# An antibody Fv against an ArsR family regulator: a notebook of swaps

## The site and the starting design

An arginine stands out on this face of the target. It sits in the short loop between two strands, just after a tryptophan and a tyrosine, and offers a binder both positive charge and a long side chain to rest against. Acidic residues lie on the strands either side, and a helix and a small strand complete the site.

The target is an ArsR family transcriptional regulator from Tistrella, and the sequence shown may be one domain of it. Proteins of this family are typically DNA-binding repressors, many of which respond to metals. All structures and all shifts in binding below were computed; none was measured.

Target sequence: MTERDLTDRMDPAAGRRLAILRILIDQDGAANESVIGTNLWALQYRGLASAPDTVRADLDHLRDAGLVRTDWYRGMVMGAEITPRGRLYLRRQVPAVPGVAYPLIGD

Starting design, VH and VL: VH: QVQLQQSGAELVRPGTSVKISCKASGYRFANGLNGWVKQRPGHGLEWIGDIDPHSGNTNYNEKFKGKATLTADTSSSTAYMQLSSLTSEDSAVYFCATWGVRLDYWGQGTTLTVSS VL: DIQMTQSSSSFSVSLGDRTTITCKASEDISSKVAWFQQKPGNAPRLLISGATRLQTGVPSRFSGSGSGKDYTLSITSLQTEDVATYYCQQTYSPSGTFGGGTKLEIK

Folding the sequences together gives this model.
Amino acid sequence: MTERDLTDRMDPAAGRRLAILRILIDQDGAANESVIGTNLWALQYRGLASAPDTVRADLDHLRDAGLVRTDWYRGMVMGAEITPRGRLYLRRQVPAVPGVAYPLIGD
Amino acid sequence: QVQLQQSGAELVRPGTSVKISCKASGYRFANGLNGWVKQRPGHGLEWIGDIDPHSGNTNYNEKFKGKATLTADTSSSTAYMQLSSLTSEDSAVYFCATWGVRLDYWGQGTTLTVSS
Amino acid sequence: DIQMTQSSSSFSVSLGDRTTITCKASEDISSKVAWFQQKPGNAPRLLISGATRLQTGVPSRFSGSGSGKDYTLSITSLQTEDVATYYCQQTYSPSGTFGGGTKLEIK
């Protein structure tokens, strides 16, 4: 059973939000919501789990936790950039936050 | 190095159509919104619309609906704007741009002259 | 459509002086304002987004302020390379309206 499988069974939003941080790393630190949605879909977050409203709510959560910065382009498209704290979170070098899965040791 | 390279100047007759291209390089094409701006001498800047190349979603300034059609081809990293039913009011320099997180780059401009 | 009014079409300014350019929106746009610099023969250059956020590579003598309907671009020590036309743009609605532009000239 994979880390994703465990996280999805207990709190799928928390696993998805951790996945967003990893997606941002893969995108050289930043991406617009459509890119994030497609990557979540490829990671098997299907249907509403990768829809724009879900991505936007996840980005708001991550921003409020200090793990990303967000901005809106023309009020129509949301984008995000991972913060230094967000990078440390992926390395388990800052405390776990509510609603965001904590990376497993060896991740 | 991010670049947006636009197609060359056009001299066309009224009532025809033209398609201006904007080829992107140096960044992930799907990460940026591709927007288009009109500039006539003495009239400043007018935003025409944009397209998200990843989703294909477009947003138009209402003034340009029916005049401009925006498309994008991710396989060639190229955005396009077609202008239809051309009149002398369409004579302008047209800029493409990409923007979004860490993106603010503009093409060199394409001069369109509509002349009878 | 939201109208963006730049009340002055041009200013003559001495080198080293502080200058301000104003932009008024026809309705509250919640700081969704961008400022651009354009020199003849060139494309516009984004200076400031979100009313106050200075873009990478833009000199710190540029700053933005304002809220609601009223926004200001400031240059604290005018340099020769700052001679240009400056545009505000509302990024609040899909119409994306620009102001009419303000040209800075040297006395």
């Amino acid at each position: 059973m994979t880390e994703r499988d465990l996280t999805d069974r207990m709190d799928p939003a928390a696993g998805r939000r951790l996945a967003i941080l990893r997606i941002l790393i893969d995108q050289d630190g930043a991406a617009n919501e459509s890119v994030i949605g497609t990557n979540l879909w490829a990671l098997q977050y299907r249907g509403l789990a990768s829809a724009p409203d879900t991505v936007r709510a996840d980005l708001d959560h991550l921003r409020d936790a200090g793990l990303v910065r967000t901005d809106w382009y023309r009020g129509m498209v949301m984008g995000a950039e991972i913060t230094p704290r967000g990078r440390l979170y992926l390395r388990r070098q800052v405390p776990a936050v509510p609603g965001v899965a904590y990376p497993l040791i060896g991740d | 190095q991010v670049q947006l390279q636009q197609s060359g100047a056009e001299l066309v007759r009224p009532g025809t159509s033209v398609k201006i291209s904007c080829k992107a390089s140096g960044y992930r094409f799907a990460n940026g919104l591709n927007g288009w701006v009109k500039q006539r001498p003495g009239h400043g800047l007018e935003w025409i619309g944009d397209i998200d190349p990843h989703s294909g979603n477009t947003n138009y300034n209402e003034k340009f609906k029916g005049k401009a059609t925006l498309t994008a081809d991710t396989s060639s990293s190229t955005a396009y704007m077609q202008l239809s039913s051309l009149t002398s009011e369409d004579s302008a320099v047209y800029f493409c741009a990409t923007w979004g997180v860490r993106l603010d780059y503009w093409g060199q401009g394409t001069t369109l002259t509509v002349s009878s | 459509d939201i109208q963006m009014t730049q009340s002055s079409s041009s200013f003559s300014v001495s080198l080293g002086d502080r200058t301000t350019i104003t932009c008024k929106a026809s309705e509250d746009i919640s700081s969704k304002v961008a400022w651009f610099q354009q020199k003849p023969g060139n494309a516009p250059r984004l200076l400031i987004s979100g009313a106050t956020r200075l873009q990478t590579g833009v000199p710190s003598r540029f700053s933005g302020s304002g809220s609601g309907k009223d926004y200001t671009l400031s240059i604290t020590s005018l340099q020769t390379e700052d001679v240009a036309t400056y545009y505000c743009q509302q990024t609040y609605s899909p119409s994306g309206t620009f102001g009419g532009g303000t040209k800075l000239e040297i006395k």

Numbering is sequential along each chain, not an antibody scheme.

In the starting model, VH did most of the work. In CDR-H1, Arg28 hydrogen-bonded to target Gln27 and to the backbone of Asp26, while Leu33 rested against target Val77. In CDR-H2, Asp50 formed a salt bridge with target Arg74, and His54 sat against Ser34 and Thr38. In CDR-H3, Trp99 covered Arg74, Val101 lay along the strands, and Arg102 paired with Glu81. From VL, Arg53 formed a salt bridge with Asp71, and Pro94 touched Met76.

Each variant below was compared with the baseline, meaning the best design up to that point.

## VL Thr52Ser

This CDR-L2 swap was predicted to be tolerated, with no real change in binding, and the baseline stayed as it was. Neither Thr52 nor Ser52 made a steady contact with the target. Trading one small hydroxyl side chain for another at a spot without contacts probably left little to gain or lose.

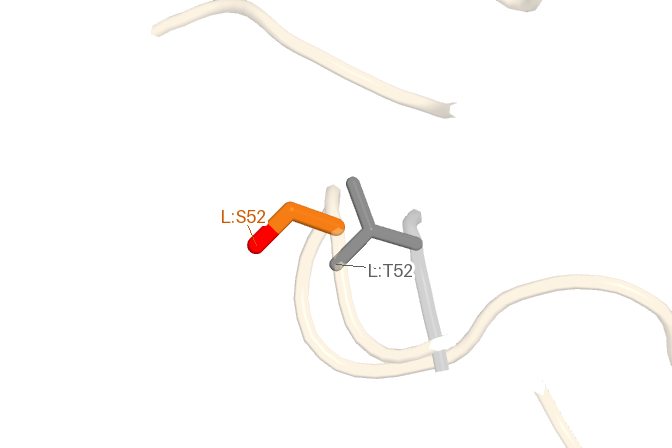
VL Thr52Ser in close-up, with the old side chain gray, the new one orange and the target's residues blue; no target residue is close enough to be drawn. Throughout, dashed lines are the polar contacts of just the one model drawn; only those that persist from model to model count as bonds in the text.

## VH Trp99Gln with VL Gln89Trp

Together, these swaps in CDR-H3 and CDR-L3 left computed binding about level, so the baseline was kept. VH Trp99 had rested against target Arg74, whereas Gln99 only grazed Tyr73. VL Gln89 had made slight contact with Arg74, and Trp89 settled against both Tyr73 and Arg74. A backbone hydrogen bond from VH Asn31 to target Asn32 was lost. The aromatic side chain arriving from VL may have made up for the one removed from VH, but the pair cannot show what either swap did alone.

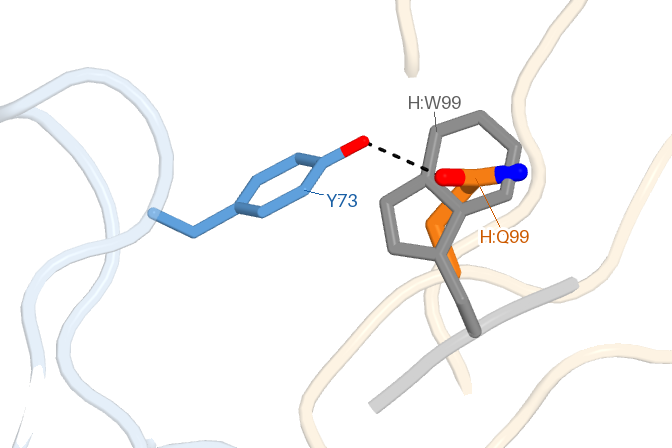
VH Trp99Gln in close-up near target Tyr73, with the old binder laid onto the new pose.

## VH Arg28His with VH Asp50Tyr

This pair was predicted to be damaging, and the baseline did not change. Arg28 in CDR-H1 had held target Gln27 and the backbone of Asp26; Asp50 in CDR-H2 had held Arg74 through a salt bridge. Neither His28 nor Tyr50 could be placed reliably in the model, so their new contacts are unknown. A likely factor is charge: tyrosine cannot offer Arg74 the negative charge that aspartate does, and histidine is less dependably positive than arginine. The share due to each swap is unresolved.

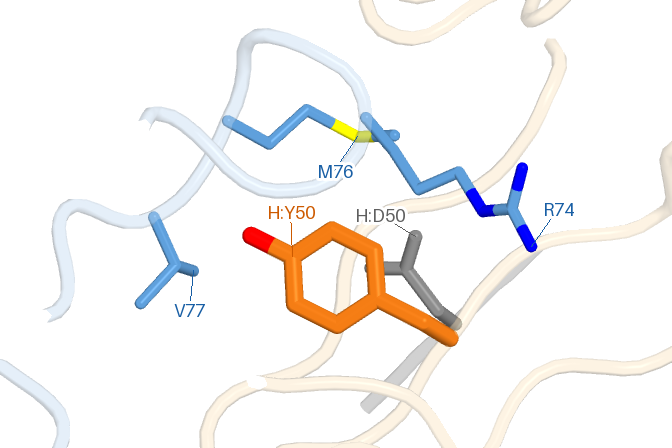
VH Asp50Tyr in close-up, with target Arg74, Met76 and Val77.

## VH Val101Phe

Computed binding went up by a large margin with this single CDR-H3 swap, and Phe101 entered the baseline. Val101 had touched target Ala30, Tyr73, Gly79 and Ala80, and its backbone had hydrogen-bonded to Tyr73. Phe101 left Ala30 but reached Arg69, Thr70, Asp71 and Glu81 as well as the other three, without that backbone bond.

The surroundings changed too. VH Arg28 gained a salt bridge with target Asp28, and the backbones of VH Ala30 and Gly32 both bonded to Asn32. In exchange, the Asn31 backbone bond to Asn32, the Arg102 bond to the backbone of Asp28, and a backbone link between VL Thr91 and Gly75 disappeared. The larger side chain's wider reach may have helped, as may the rearranged CDR-H1.

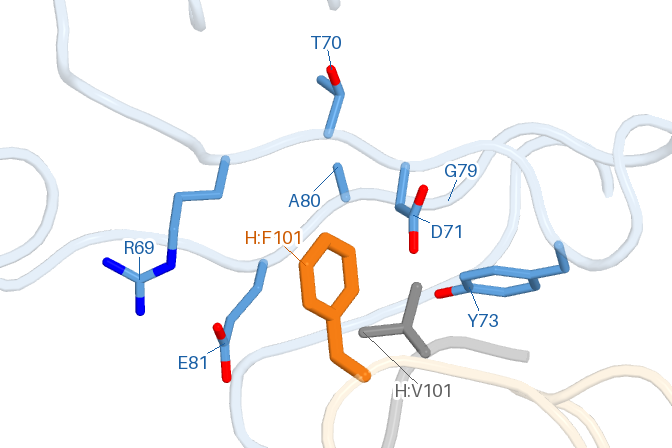
VH Val101Phe in close-up, with target Arg69, Thr70, Asp71, Tyr73, Gly79, Ala80 and Glu81.

## VH Asp50Gln with VH Arg102Ser

The two swaps together were predicted to be severely damaging, and neither was carried forward. Asp50 now made only slight contact with target Arg74 and Met76; Gln50 gained a hydrogen bond to the backbone of Tyr73 and lay against Arg74. In CDR-H3, Arg102 had a salt bridge with Glu81, though it also sat near the like-charged Arg69. Ser102 kept just a hydrogen bond to Glu81.

Elsewhere, VH Arg28 lost its packing against Asp28, Leu33 its contact with Arg74, and Gly32 its backbone bond to Asn32. Losing a negative charge near Arg74 and a positive one beside Glu81 plausibly outweighed the new bonds, but the two effects cannot be separated.

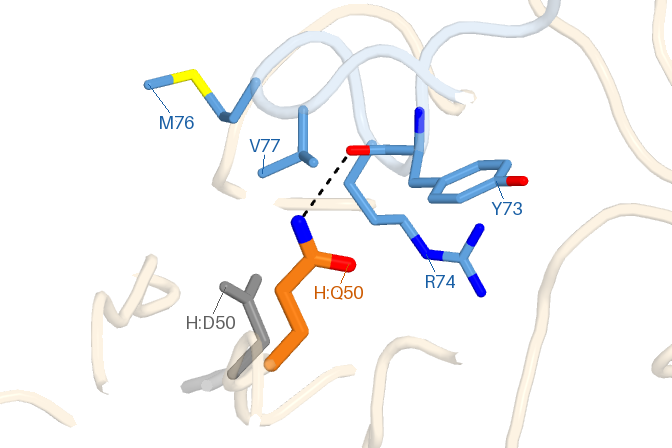
VH Asp50Gln in close-up, with target Tyr73, Arg74, Met76 and Val77.

## VH Asn31Tyr with VL Thr91Ser

Computed binding went down sharply for this pair, so the baseline stood. In CDR-H1, the Asn31 side chain had hydrogen-bonded to the backbone of target Ala30 and rested against Ala31. Tyr31 turned instead to Gln27 and the backbones of Gln27 and Asp28. VH Arg28 then lost its packing against those same two residues, and Gly32 lost its backbone bond to Asn32. In CDR-L3, Thr91 and Ser91 both made only light contact around Arg74 and Gly75. The bulkier tyrosine may have crowded its neighbors, though the pairing leaves this open.

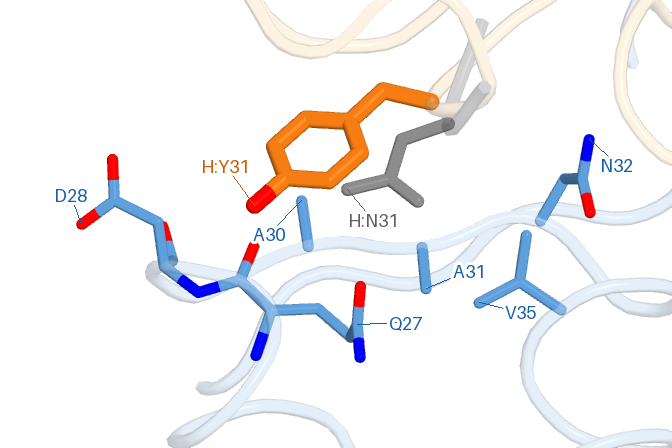
VH Asn31Tyr in close-up, with target Gln27, Asp28, Ala30, Ala31, Asn32 and Val35.

## VH Asp52Asn with VH Asn59Gln

Predicted binding hardly moved with these two CDR-H2 swaps, and the baseline was retained. Asp52 had hydrogen-bonded to target Asn32 and Ser34; Asn52 merely came near Arg56. Asn59 had rested against Met76, which Gln59 touched only lightly. The whole pose shifted, and VH Arg28 exchanged its contacts with Gln27 and Asp28 for new ones with Thr38 and Trp41. Those new contacts may have offset the losses, so the result does not show that the original ones were worthless.

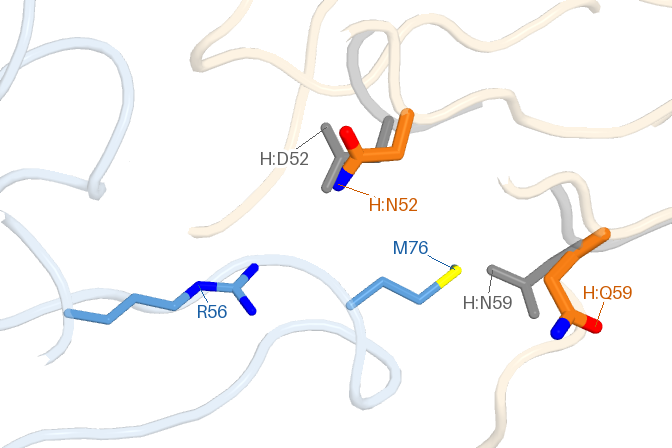
VH Asp52Asn and VH Asn59Gln in close-up with target Arg56 and Met76, the old binder laid onto the new pose.

## VL Tyr92Pro

This CDR-L3 swap was predicted to be tolerated, leaving binding essentially unchanged and the baseline as before. Neither Tyr92 nor Pro92 had a steady contact with the target. Despite the large change in side chain, the position seems to lie outside the working interface.

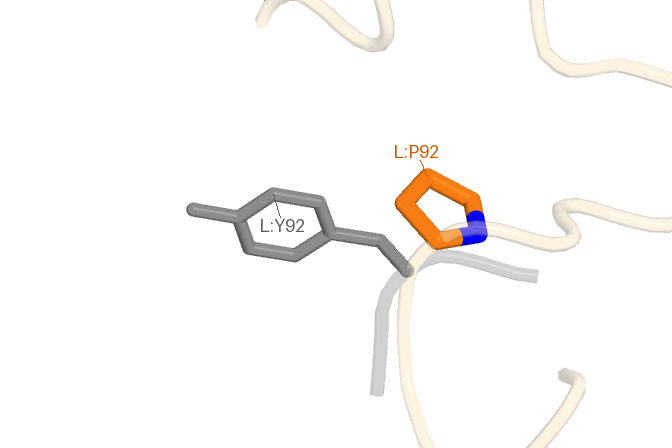
VL Tyr92Pro in close-up, with no target residue close enough to be drawn.

## VH His54Tyr

On its own, this CDR-H2 swap was predicted to be strongly damaging, and His54 remained in the baseline. The histidine had rested against target Ser34, Val35 and Thr38, with a hydrogen bond to Thr38. Tyr54 had no reliable placement in the model. Tyrosine can also form hydrogen bonds, so its greater size may be what suits this helix-facing spot poorly.

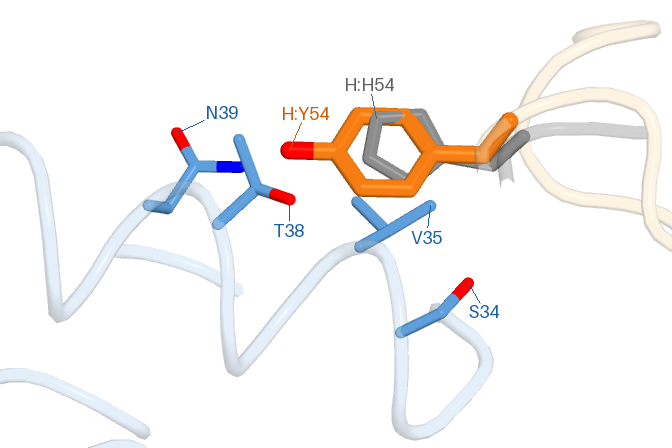
VH His54Tyr in close-up with target Ser34, Val35, Thr38 and Asn39, the variant laid onto the earlier design's pose.

## VH Leu33Val with VH Ser55Asn

The pair was predicted to cost a great deal of binding, and the baseline was left alone. Leu33 in CDR-H1 had lain against target Tyr73, Arg74 and Val77; the shorter Val33 kept Tyr73 and Val77 but lost Arg74. In CDR-H2, Ser55 and Asn55 alike only brushed Ser34. The backbone bond from VH Gly32 to Asn32 also vanished. Valine's smaller reach is a reasonable suspect, but Ser55Asn was never tested apart from it.

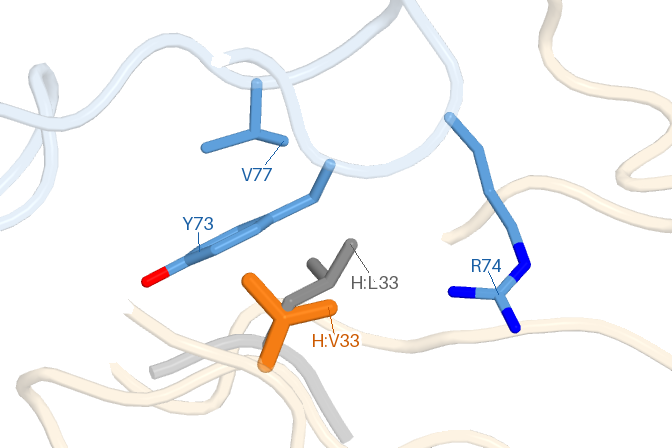
VH Leu33Val in close-up, with target Tyr73, Arg74 and Val77.

## VL Gly96Glu

Computed binding neither rose nor fell noticeably with this CDR-L3 swap, which was not carried forward. Gly96 had only skimmed target Arg74, while Glu96 lay against it, and the VH Phe101 backbone regained a hydrogen bond to Tyr73. Opposite charges should suit each other here, yet no salt bridge was modelled, and the added contacts brought no predicted gain.

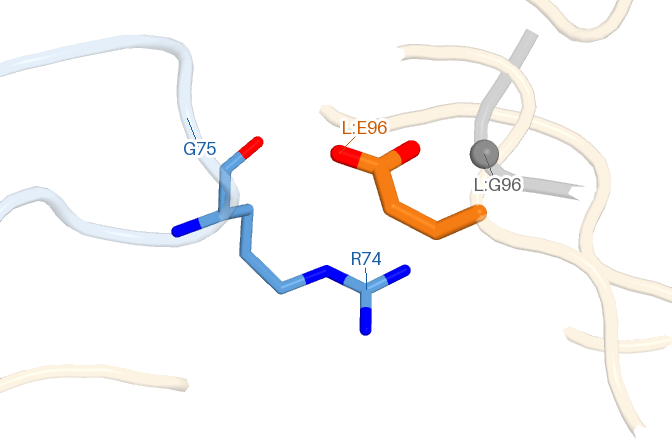
VL Gly96Glu in close-up, with target Arg74 and Gly75.

## VH Leu103Arg with VL Ser93Lys

This pair was predicted to be advantageous, and both swaps joined the baseline. Their own contacts explain little: neither Leu103 nor Arg103 held the target steadily, and Lys93 merely neared Met76, where Ser93 had no steady contact.

Nearby, VH Trp99 added Tyr73 to its contacts, and the backbones of Phe101 and Arg102 bonded to Tyr73 and Asp71. Against that, Arg102 lost its salt bridge with Glu81, Asn59 its contact with Met76, and the Phe101 side chain its contact with Tyr73. Two extra positive charges may suit a site with several acidic residues, but which swap mattered is unknown.

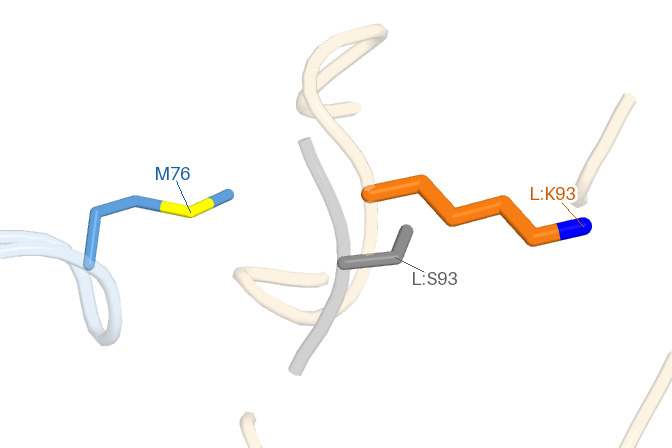
VL Ser93Lys in close-up, with target Met76.

## VL Lys32Arg

Alone in CDR-L1, this swap was predicted to be damaging, and Lys32 stayed. Both side chains are positively charged, and both made only faint contact with target Gly75. The one listed loss was the VH Arg102 backbone bond to Asp71, some way from the swap itself. The contacts do not clearly explain the drop.

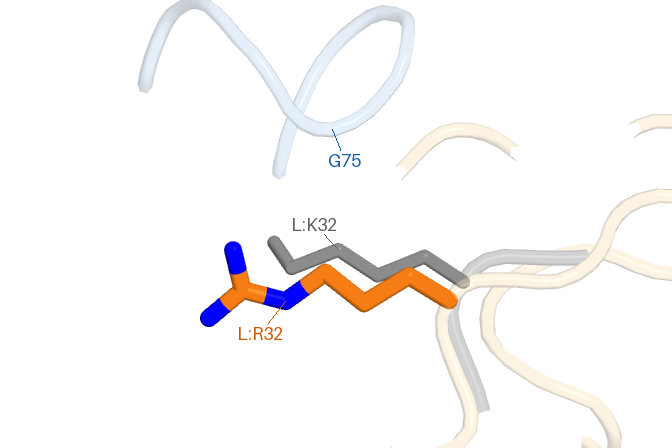
VL Lys32Arg in close-up, with target Gly75.

## VH Phe101Val with VL Ser49Asn

Computed binding went up with this pair, and both swaps entered the baseline, returning VH 101 to its starting residue. Val101 now touched Arg69, Asp71, Tyr73, Gly79, Ala80 and Glu81, nearly the span Phe101 had covered, and kept the backbone bond to Tyr73.

On the VL framework, Ser49 had only approached Asp71, whereas Asn49 hydrogen-bonded to Asp71 and to the backbone of Trp72. VH Asn31 also gained a bond to the backbone of Gln27 and a backbone link with Asn32. Asparagine's longer polar side chain may account for part of the gain, but the pair does not isolate it.

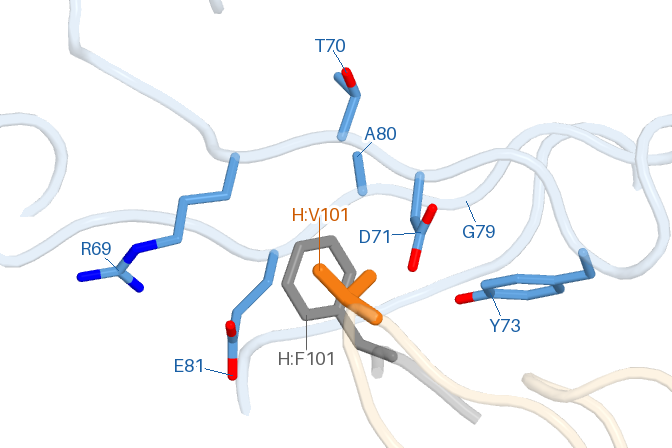
VH Phe101Val in close-up, with target Arg69, Thr70, Asp71, Tyr73, Gly79, Ala80 and Glu81.

## VH Val101Leu

By itself, this swap was predicted to be damaging, and Val101 was kept. Leu101 exchanged contact with target Arg69 for Thr70 and held the rest, including the backbone bond to Tyr73. VH Asn31 lost its bond to the backbone of Gln27. These differences are small, and explain the drop only in part at best.

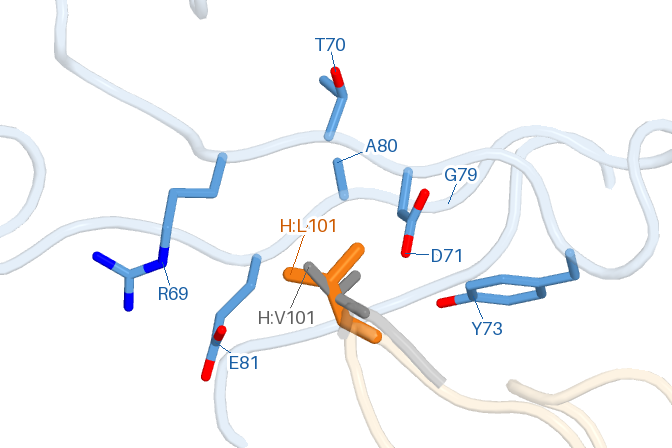
VH Val101Leu in close-up, with target Arg69, Thr70, Asp71, Tyr73, Gly79, Ala80 and Glu81.

## The final design

The best design overall was the baseline carrying VH Leu103Arg, VL Ser49Asn and VL Ser93Lys, with valine at VH 101 as at the start. It was predicted to bind far better than the starting design. In its model, VH Arg103 formed a salt bridge with target Glu81, and VH Arg28 formed one with Asp28.

Final design, VH and VL: VH: QVQLQQSGAELVRPGTSVKISCKASGYRFANGLNGWVKQRPGHGLEWIGDIDPHSGNTNYNEKFKGKATLTADTSSSTAYMQLSSLTSEDSAVYFCATWGVRRDYWGQGTTLTVSS VL: DIQMTQSSSSFSVSLGDRTTITCKASEDISSKVAWFQQKPGNAPRLLINGATRLQTGVPSRFSGSGSGKDYTLSITSLQTEDVATYYCQQTYKPSGTFGGGTKLEIK

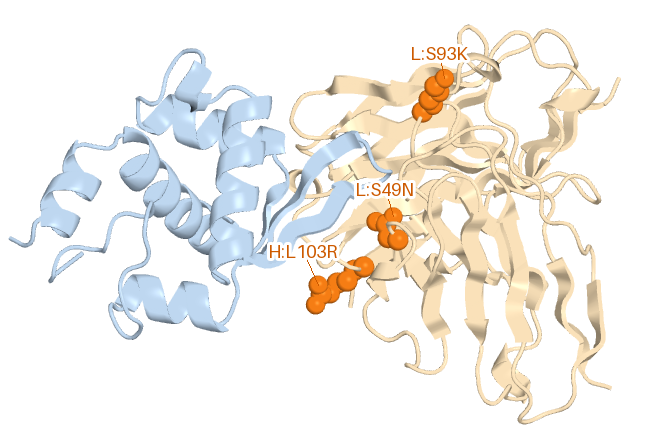
The whole final complex, with the target pale blue, the binder pale orange and the side chains that differ from the start as orange spheres.

## What this target wants from a binder

The predictions favor a VH-led interface. At VH 54, facing Ser34, Val35 and Thr38, they favor histidine and warn against tyrosine. VH 101 needs a hydrophobic side chain along the strands, but the best one depends on context: phenylalanine helped early, valine returned alongside VL Ser49Asn with a further gain, and leucine then hurt.

Other lessons rest on paired swaps and are less certain. Asparagine at VH 31 and leucine at VH 33 look worth keeping. So do the charges of Arg28, Asp50 and Arg102, which face a site of mixed charge; both pairs that removed Asp50 were predicted to be damaging. An aromatic side chain over Arg74 seems useful, from VH 99 or perhaps VL 89.

On VL, a polar asparagine at 49 is a promising partner for Asp71 and the backbone of Trp72, and lysine is favored over arginine at 32. Added positive charge at VH 103 and VL 93 was favored as a pair. VL 52, 92 and 96 tolerated the swaps tried, so they offer freedom but little evident leverage. The main things to avoid are bulk at VH 54, and probably at VH 31, and the loss of charges that have a partner on the target.